# Substitutions in a minibinder against an Agaricus bisporus BTB domain-containing protein

Target, the BTB domain-containing protein: MANTHRHELYYIPAGDLHLQFGQTLFRIHSQFFLRESAYWRDRIAGLNQEGLDEHAPLLIEGVEAEDFARFLWIFYNPRIGNYNTSLGNWETILRLATHWDFPSVRELAVKHIDELQGA

Starting minibinder, 92 residues: SEKREKIKSLLKELREILDNYDGDPKKLEKALEIYNSILELFGLNSSFSFLFSGPLTPEEQIILYDILKYWLDRLEEADENPDKLSEFFPAQ

In silico complex, binder last:
């Protein structure tokens, strides 16, 4: 729409799912969500044309665009396999993984939070 | 410089593998090795993650191919314009 813009890193040309958080557009691979999240499997199954292109994105409320970008790093980090990030980022990742039922991401986040806190 | 010439050689090799990718998982494994070598030469360490641990499904192979092409585009641009490196490959 008139006041939206594509996310700098997470508007991937081969992505099959278009999402909008506030004024920020994302384009990503739904397979990560389908594989890892019962919440997203159910939500994507209920769609009828939403998210298929830039002009009809799936509108997500209640989550800030930059928090979603921090979450997407789990799947798209260009340093593939390097899960080294800040405690604050891990806490955001854990919150979203819990909110959207990503059990493997939640477990990874808990592991790294524990390591950073000396547990 | 010698490092810059090595980066250009690896970028060319990676581009050729991905442009001619025929679905053979060994070629994708080779592409990932070259990708990691390029990152190391840029000073960006990487390692294989749980996301792609174990045998890749056909869907995961397609996604990894897409991701490698996406970041290859960014690496080629960063080679020509080094100021772009931190923009495309943030440390987090």
């Amino acid at each position: 729409m008139a006041n939206t813009h594509r996310h700098e890193l997470y508007y991937i040309p081969a992505g099959d799912l278009h999402l909008q958080f506030g004024q920020t557009l994302f384009r990503i691979h739904s397979q990560f969500f389908l594989r890892e999240s019962a919440y997203w499997r159910d939500r994507i199954a209920g769609l009828n044309q939403e998210g298929l292109d830039e002009h009809a994105p799936l509108l997500i409320e209640g989550v800030e665009a930059e928090d979603f970008a921090r979450f997407l790093w789990i799947f798209y980090n260009p340093r593939i396999g390097n899960y080294n990030t800040s405690l604050g980022n891990w806490e955001t990742i854990l919150r979203l993984a819990t909110h959207w039922d990503f059990p493997s991401v939640r477990e990874l986040a808990v592991k790294h939070i524990d390591e950073l806190q000396g547990a | 410089s010698e490092k810059r010439e090595k980066i250009k050689s690896l970028l060319k090799e990676l581009r050729e593998i991905l442009d001619n990718y025929d679905g053979d998982p060994k070629k994708l494994e080779k592409a990932l090795e070259i990708y990691n070598s390029i990152l190391e030469l840029f000073g960006l360490n990487s390692s294989f993650s749980f996301l792609f641990s174990g045998p890749l499904t056909p869907e995961e192979q397609i996604i990894l191919y897409d991701i490698l092409k996406y970041w290859l585009d960014r690496l080629e641009e960063a080679d020509e314009n080094p100021d772009k490196l931190s923009e495309f490959f943030p440390a987090q």

In the starting model, binder helix 3 lay against target Leu9 to Ala14, His29 to Arg35, and Tyr76. The binder loop from Leu44 to Leu51 followed target Arg79 to Tyr83, and the binder's tail reached target Trp73 and Thr85. All structures and outcomes here are computed predictions, unverified by experiment.

Each mutant was built on the best design so far, called the reference, and compared with it.

## p.Gln92Arg

Against the reference, p.Gln92Arg roughly tied on predicted binding. The binder's terminal glutamine had rested against target Trp73 and Thr85, whereas arginine only grazed target Asn84 and Thr85. A new hydrogen bond from the backbone of binder Pro90 to target Arg79 may have compensated. Gln92 stayed.

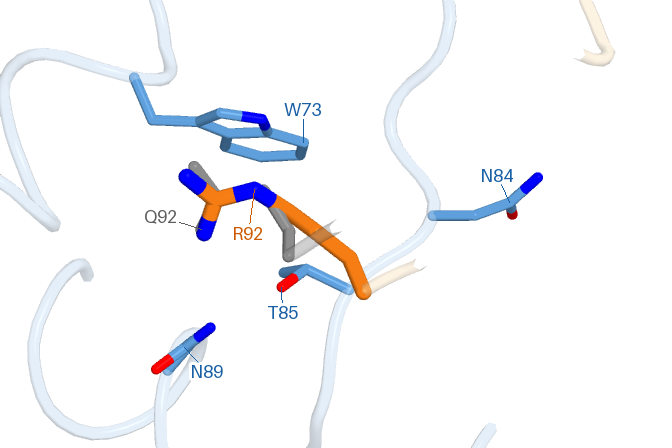
The p.Gln92Arg site, with the old side chain gray, the new one orange, and target Trp73, Asn84, Thr85 and Asn89 blue. Dashes in these pictures mark polar contacts in a single prediction; a bond that most other predictions lack is treated as absent in the text.

## p.Asn45Gln + p.Ser47Gly

The p.Asn45Gln + p.Ser47Gly mutant performed better than the reference in the model. In the binder loop, Gln45 formed a backbone hydrogen bond to target Asn82, which asparagine had only brushed. Binder Gly47 kept the backbone bond to target Ile80 but gave up serine's bonds to target Gly81. Glycine's flexibility may have helped the loop settle, though neither substitution was tested alone. Both were carried forward.

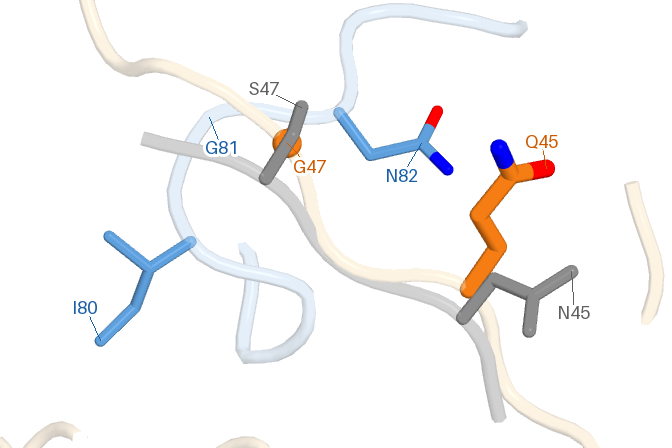
The p.Ser47Gly and p.Asn45Gln sites beside target Ile80, Gly81 and Asn82.

## p.Leu64Ile + p.Leu68Ser + p.Gln92Gly

With p.Leu64Ile + p.Leu68Ser + p.Gln92Gly, affinity was expected to fall. The mutant could not be placed reliably on the target, so its contacts were unknown. Previously, binder Leu64 had made no stable contact, Leu68 had skimmed target Ile80, and Gln92 had leaned on target Arg79 and Asn84. Serine might have destabilized helix 3, and glycine removed the terminal side chain, but the cause remained uncertain. None was kept.

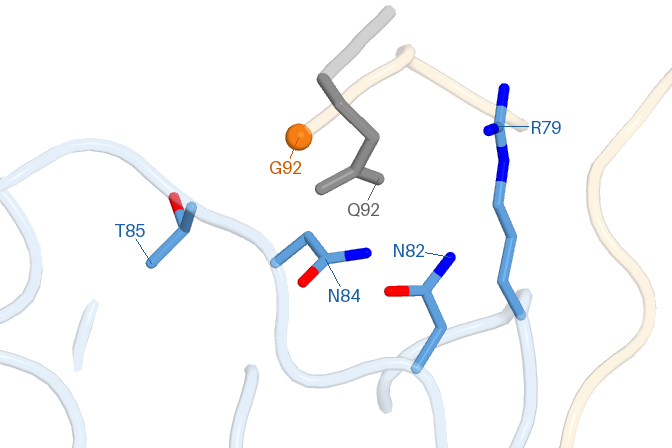
The p.Gln92Gly site with target Arg79, Asn82, Asn84 and Thr85.

## p.Phe48Thr

The p.Phe48Thr substitution improved predicted affinity. The binder's phenylalanine had made only glancing contact with target Ile80, Gly81 and Tyr83, and threonine touched the latter two just as lightly, so the contacts did not explain the gain. A small polar residue may have suited this loop position better than an underused aromatic ring. Thr48 joined the reference.

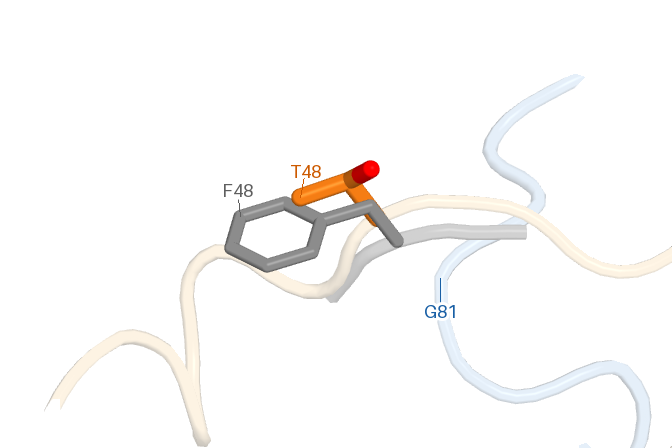
The p.Phe48Thr site next to target Gly81.

## p.Glu60Asp

Carrying p.Glu60Asp, the binder was predicted to bind about as well as the reference. Both acids formed a salt bridge from helix 3 to target Arg35, whose long, flexible side chain presumably accommodated the shorter partner. Elsewhere, binder Phe50 gained a backbone hydrogen bond to target Tyr83, while binder Pro90 lost its bond to target Arg79. Glu60 was retained.

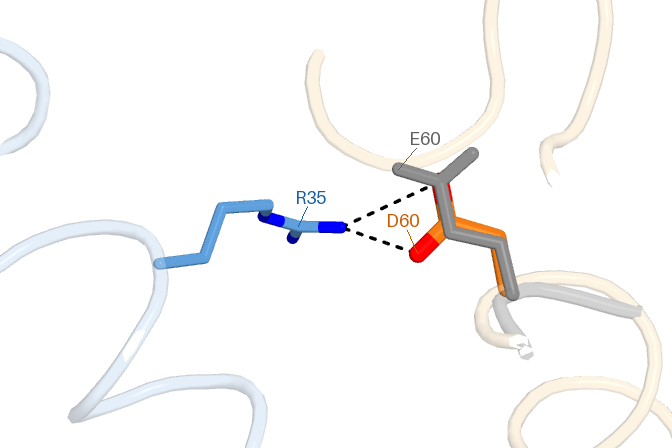
The p.Glu60Asp site opposite target Arg35.

## p.Leu44Ile + p.Phe52Leu + p.Thr57Ser

Against the reference, p.Leu44Ile + p.Phe52Leu + p.Thr57Ser lost on computed binding. Binder Phe52 had packed against target Phe32, and leucine did not hold that contact, although binder Leu51 picked it up. Binder residue 44 still met target Arg79, and residue 57 had no lasting contact in either form. Lost aromatic packing was a plausible cause, but it was not isolated. The reference stood.

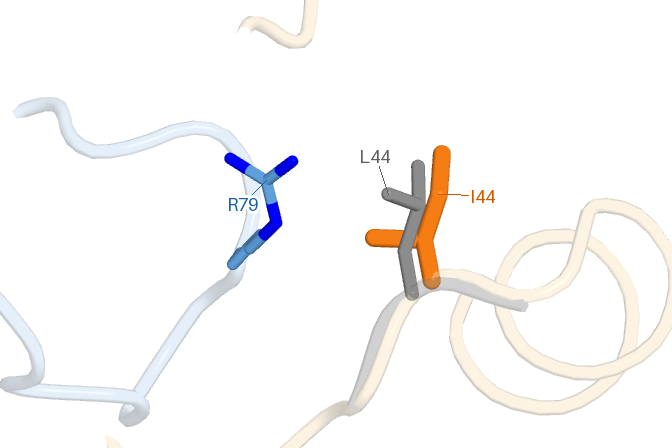
The p.Leu44Ile site with target Arg79.

## p.Ser49Gly + p.Asp66Glu + p.Ala91Pro

The p.Ser49Gly + p.Asp66Glu + p.Ala91Pro mutant performed far better than the reference in the model. The substituted positions changed their contacts little. Binder Glu66, like aspartate, lay against target Ala14 and hydrogen-bonded to target His29, while binder Gly49 and Pro91 remained marginal.

The gains appeared at their neighbors. Binder Phe50 reached target Val105, and binder Gln92 exchanged packing against target Asn84 for hydrogen bonds to target Trp73 and Asn77. Glycine may have freed the loop while proline steadied the tail, but no single substitution could be credited. All three were carried forward.

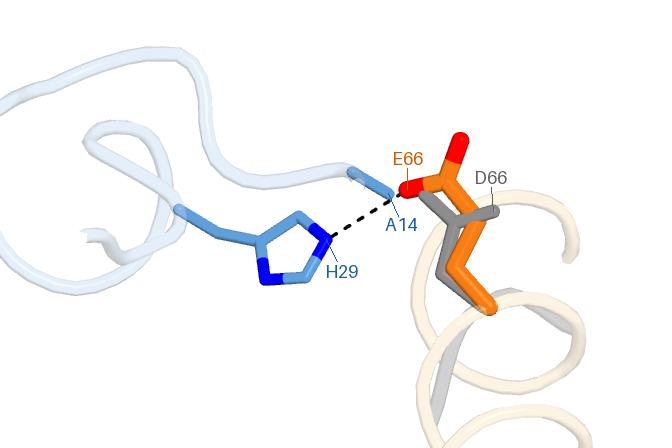
The p.Asp66Glu site with target Ala14 and His29.

## p.Leu51Pro

With p.Leu51Pro, affinity was expected to drop. Binder Leu51 had sat against target Phe75, whereas proline met target Ile80. The loop rearranged, forming new backbone bonds but losing those from binder Gln45 to target Asn82 and from binder Gly47 to target Ile80. Proline's short reach and constrained backbone probably suited this position poorly. Leu51 stayed.

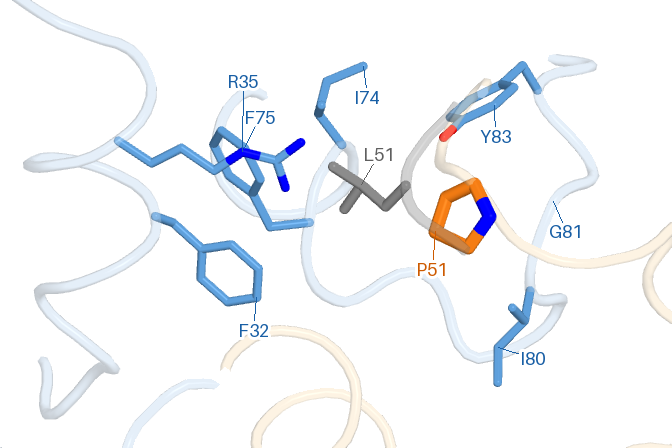
The p.Leu51Pro site among target residues including Phe32, Ile74, Phe75, Ile80 and Tyr83.

## p.Gln45Glu + p.Gly49Ser + p.Leu51Pro

The combination p.Gln45Glu + p.Gly49Ser + p.Leu51Pro weakened predicted affinity. Binder Glu45 lacked the backbone bond to target Asn82, Ser49 and Pro51 made no persistent contact, and binder Phe50 came away from target Ile74 and Tyr83. Proline had already been unfavorable alone and probably contributed to the loop's disengagement. All three were discarded.

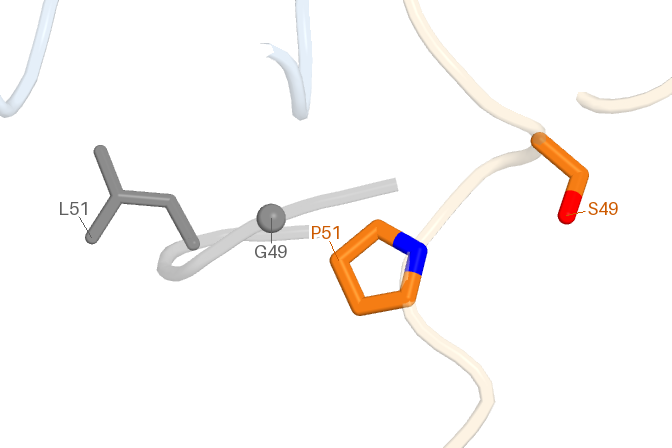
The p.Leu51Pro and p.Gly49Ser sites, with the old binder laid onto the new pose and no target residue near enough to draw.

## p.Asp19Glu + p.Leu44Ile + p.Glu60Asp

Carrying p.Asp19Glu + p.Leu44Ile + p.Glu60Asp, the binder was predicted to be far weaker than the reference. Contacts at those positions did not explain this: binder residue 19 stayed off the interface, Ile44 still met target Arg79, and Asp60 kept the salt bridge to target Arg35. However, binder Gly47 lost its bond to target Ile80, and binder Phe50 lost target Ile74 and Val105. Isoleucine, which branches close to the backbone, may have shifted the loop. None was adopted.

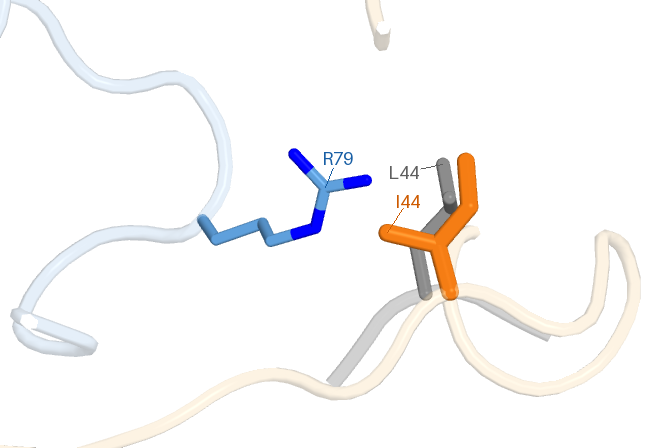
The p.Leu44Ile site beside target Arg79.

## p.Leu51Phe + p.Ile63Phe

Against the reference, p.Leu51Phe + p.Ile63Phe lost heavily on predicted binding. Binder residue 51 moved from target Phe75 to Tyr83. In helix 3, binder Phe63 kept target His29 and Phe32 but traded Gln31 for Tyr76. The loop's backbone bonds also shifted, and binder Gly47 released target Ile80. Either ring, or both, may have been too bulky for a space that fitted an aliphatic side chain. The reference was unchanged.

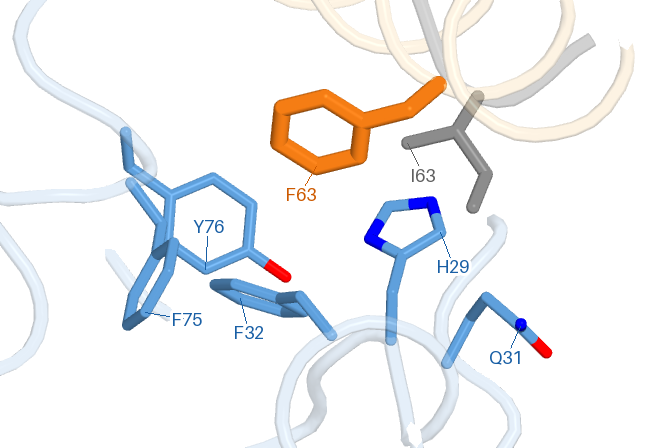
The p.Ile63Phe site with target His29, Gln31, Phe32, Phe75 and Tyr76.

## p.Leu44Ile + p.Phe88Tyr

The p.Leu44Ile + p.Phe88Tyr mutant performed worse than the reference in the model. Binder Tyr88, in helix 4, sat more closely against target Leu9 than phenylalanine had, and binder Ile44 retained target Arg79. Binder Gln92, however, lost its hold on target Trp73 and Asn77, which may have outweighed the added packing. Neither substitution was kept.

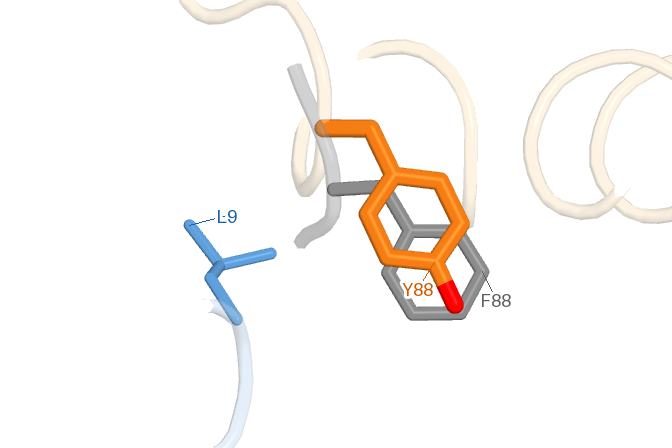
The p.Phe88Tyr site next to target Leu9.

## p.Gly47Lys + p.Glu59Asp

With p.Gly47Lys + p.Glu59Asp, affinity was expected to fall sharply. Binder Lys47 lay against target Asn82 instead of pairing with the backbone of target Ile80, and binder Thr48 lost its backbone bond to target Gly81. The shorter binder Asp59 no longer reached target Gln31. A long side chain at position 47 may have disrupted pairing that both serine and glycine allowed, though the two effects were not separated. Both were dropped.

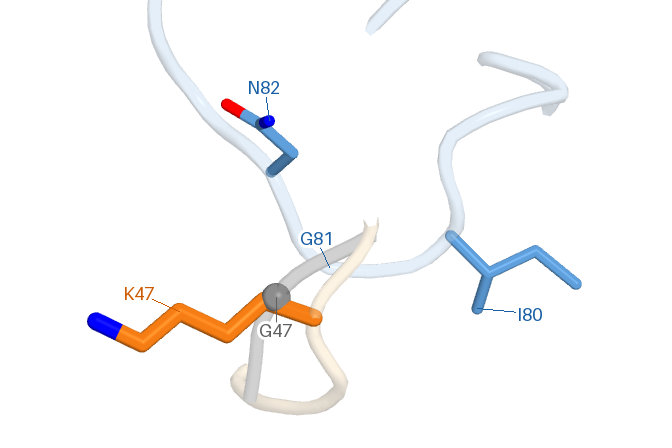
The p.Gly47Lys site with target Ile80, Gly81 and Asn82.

## p.Gln45Glu + p.Phe88Leu + p.Gln92Phe

The combination p.Gln45Glu + p.Phe88Leu + p.Gln92Phe lowered computed affinity. Binder Gln92 had hydrogen-bonded to target Trp73, Asn77, Asn82, Asn84 and Thr85, whereas phenylalanine merely rested on Trp73. Binder Glu45 kept its backbone bond, Leu88 lost a faint contact, and Phe50 withdrew from target Ile74, Val105 and Leu108. The missing polar network was one likely contributor. None was retained.

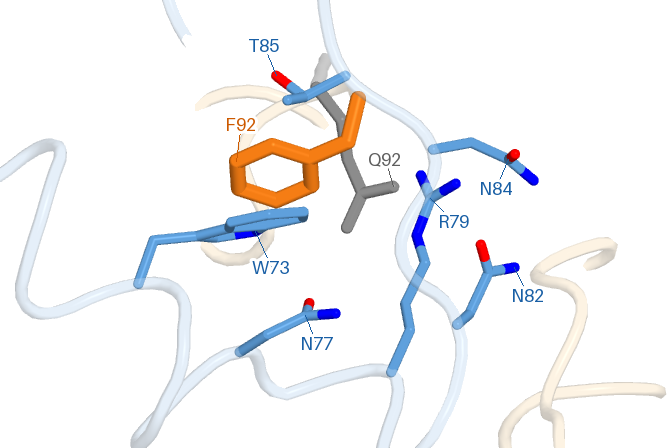
The p.Gln92Phe site among target Trp73, Asn77, Arg79, Asn82, Asn84 and Thr85.

## p.Leu39Asp

Carrying p.Leu39Asp, the binder was predicted to be far weaker than the reference. Leu39, in binder helix 2, had only brushed target Pro78 and Arg79, and aspartate formed no salt bridge with that arginine. Binder Tyr35, Gln45 and Gly47 lost their hydrogen bonds to target Pro78, Asn82 and Ile80, respectively. Leucine probably supported this region through hydrophobic packing that a charged residue could not supply. Leu39 stayed.

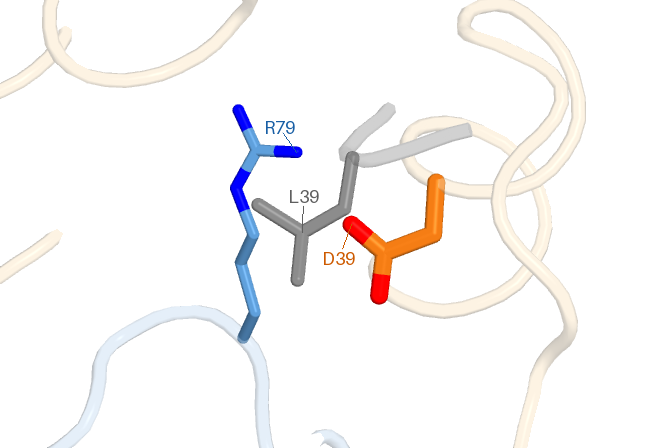
The p.Leu39Asp site near target Arg79, with the old binder laid onto the new pose.

## p.Gln92Leu

Against the reference, p.Gln92Leu lost by a wide margin on predicted binding. Leucine is similar to glutamine in size but has no amide, and the binder's terminal hydrogen bonds gave way to packing against target Asn84 alone. This single substitution pointed to the value of that network. Arginine had perhaps been tolerated earlier because the network had not yet formed. Gln92 was retained.

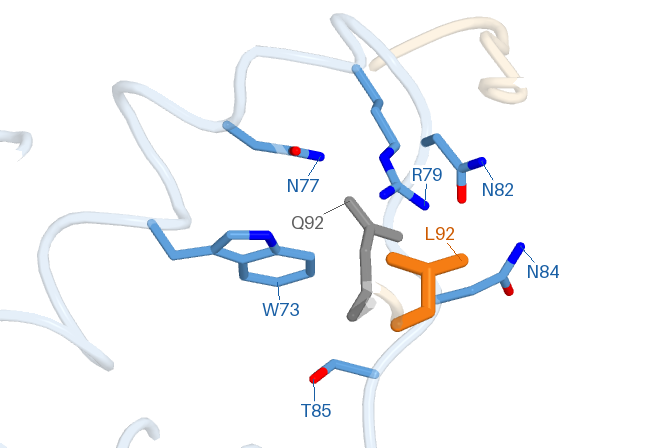
The p.Gln92Leu site among target Trp73, Asn77, Arg79, Asn82, Asn84 and Thr85.

## The final design and what the target wants

The best design carried p.Asn45Gln + p.Ser47Gly + p.Phe48Thr + p.Ser49Gly + p.Asp66Glu + p.Ala91Pro. It was predicted to bind far better than the starting design, with a confidently modelled interface.

Final sequence: SEKREKIKSLLKELREILDNYDGDPKKLEKALEIYNSILELFGLQSGTGFLFSGPLTPEEQIILYEILKYWLDRLEEADENPDKLSEFFPPQ

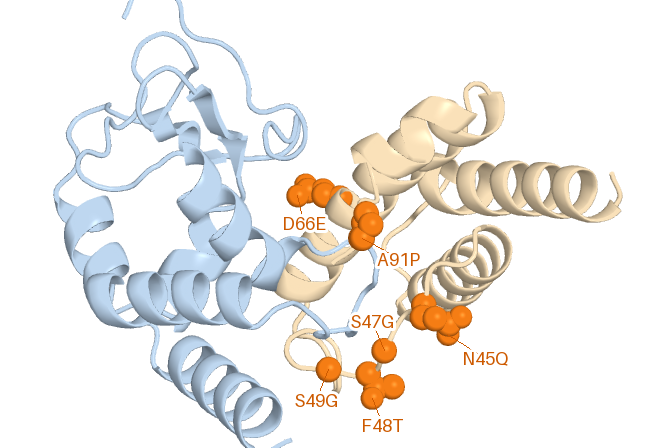
The final complex, with the target pale blue, the binder pale orange, and side chains that differ from the start as orange spheres.

The predictions favored a binder loop that paired its backbone with target Ile80 to Asn82, with small residues at binder positions 47 to 49. Beside these, they favored aromatic Phe50 against target Ile74, Tyr83, Val105 and Leu108, and aliphatic Leu51 against target Phe75. At the binder's end, they favored a glutamine amide among target Trp73, Asn77 and Asn82.

Along helix 3, the favored design set hydrophobic Ile63 and Ile67 against target Phe32, an acid of either length at position 60 opposite target Arg35, and Glu66 beside target His29. Binder Tyr35, Tyr70, Trp71 and Phe89 supplied aromatic packing and hydrogen bonds around target Leu9 and Pro78, although they were never varied.

The predictions argued against aspartate at binder position 39, proline at 51 and a hydrophobic residue at 92. Less certainly, because they were tried only in combinations, isoleucine at 44, lysine at 47 and phenylalanine at 51 or 63 were also disfavored. Overall, the predictions favored keeping the loop and tail seated, even where the residues supporting them scarcely touched the target.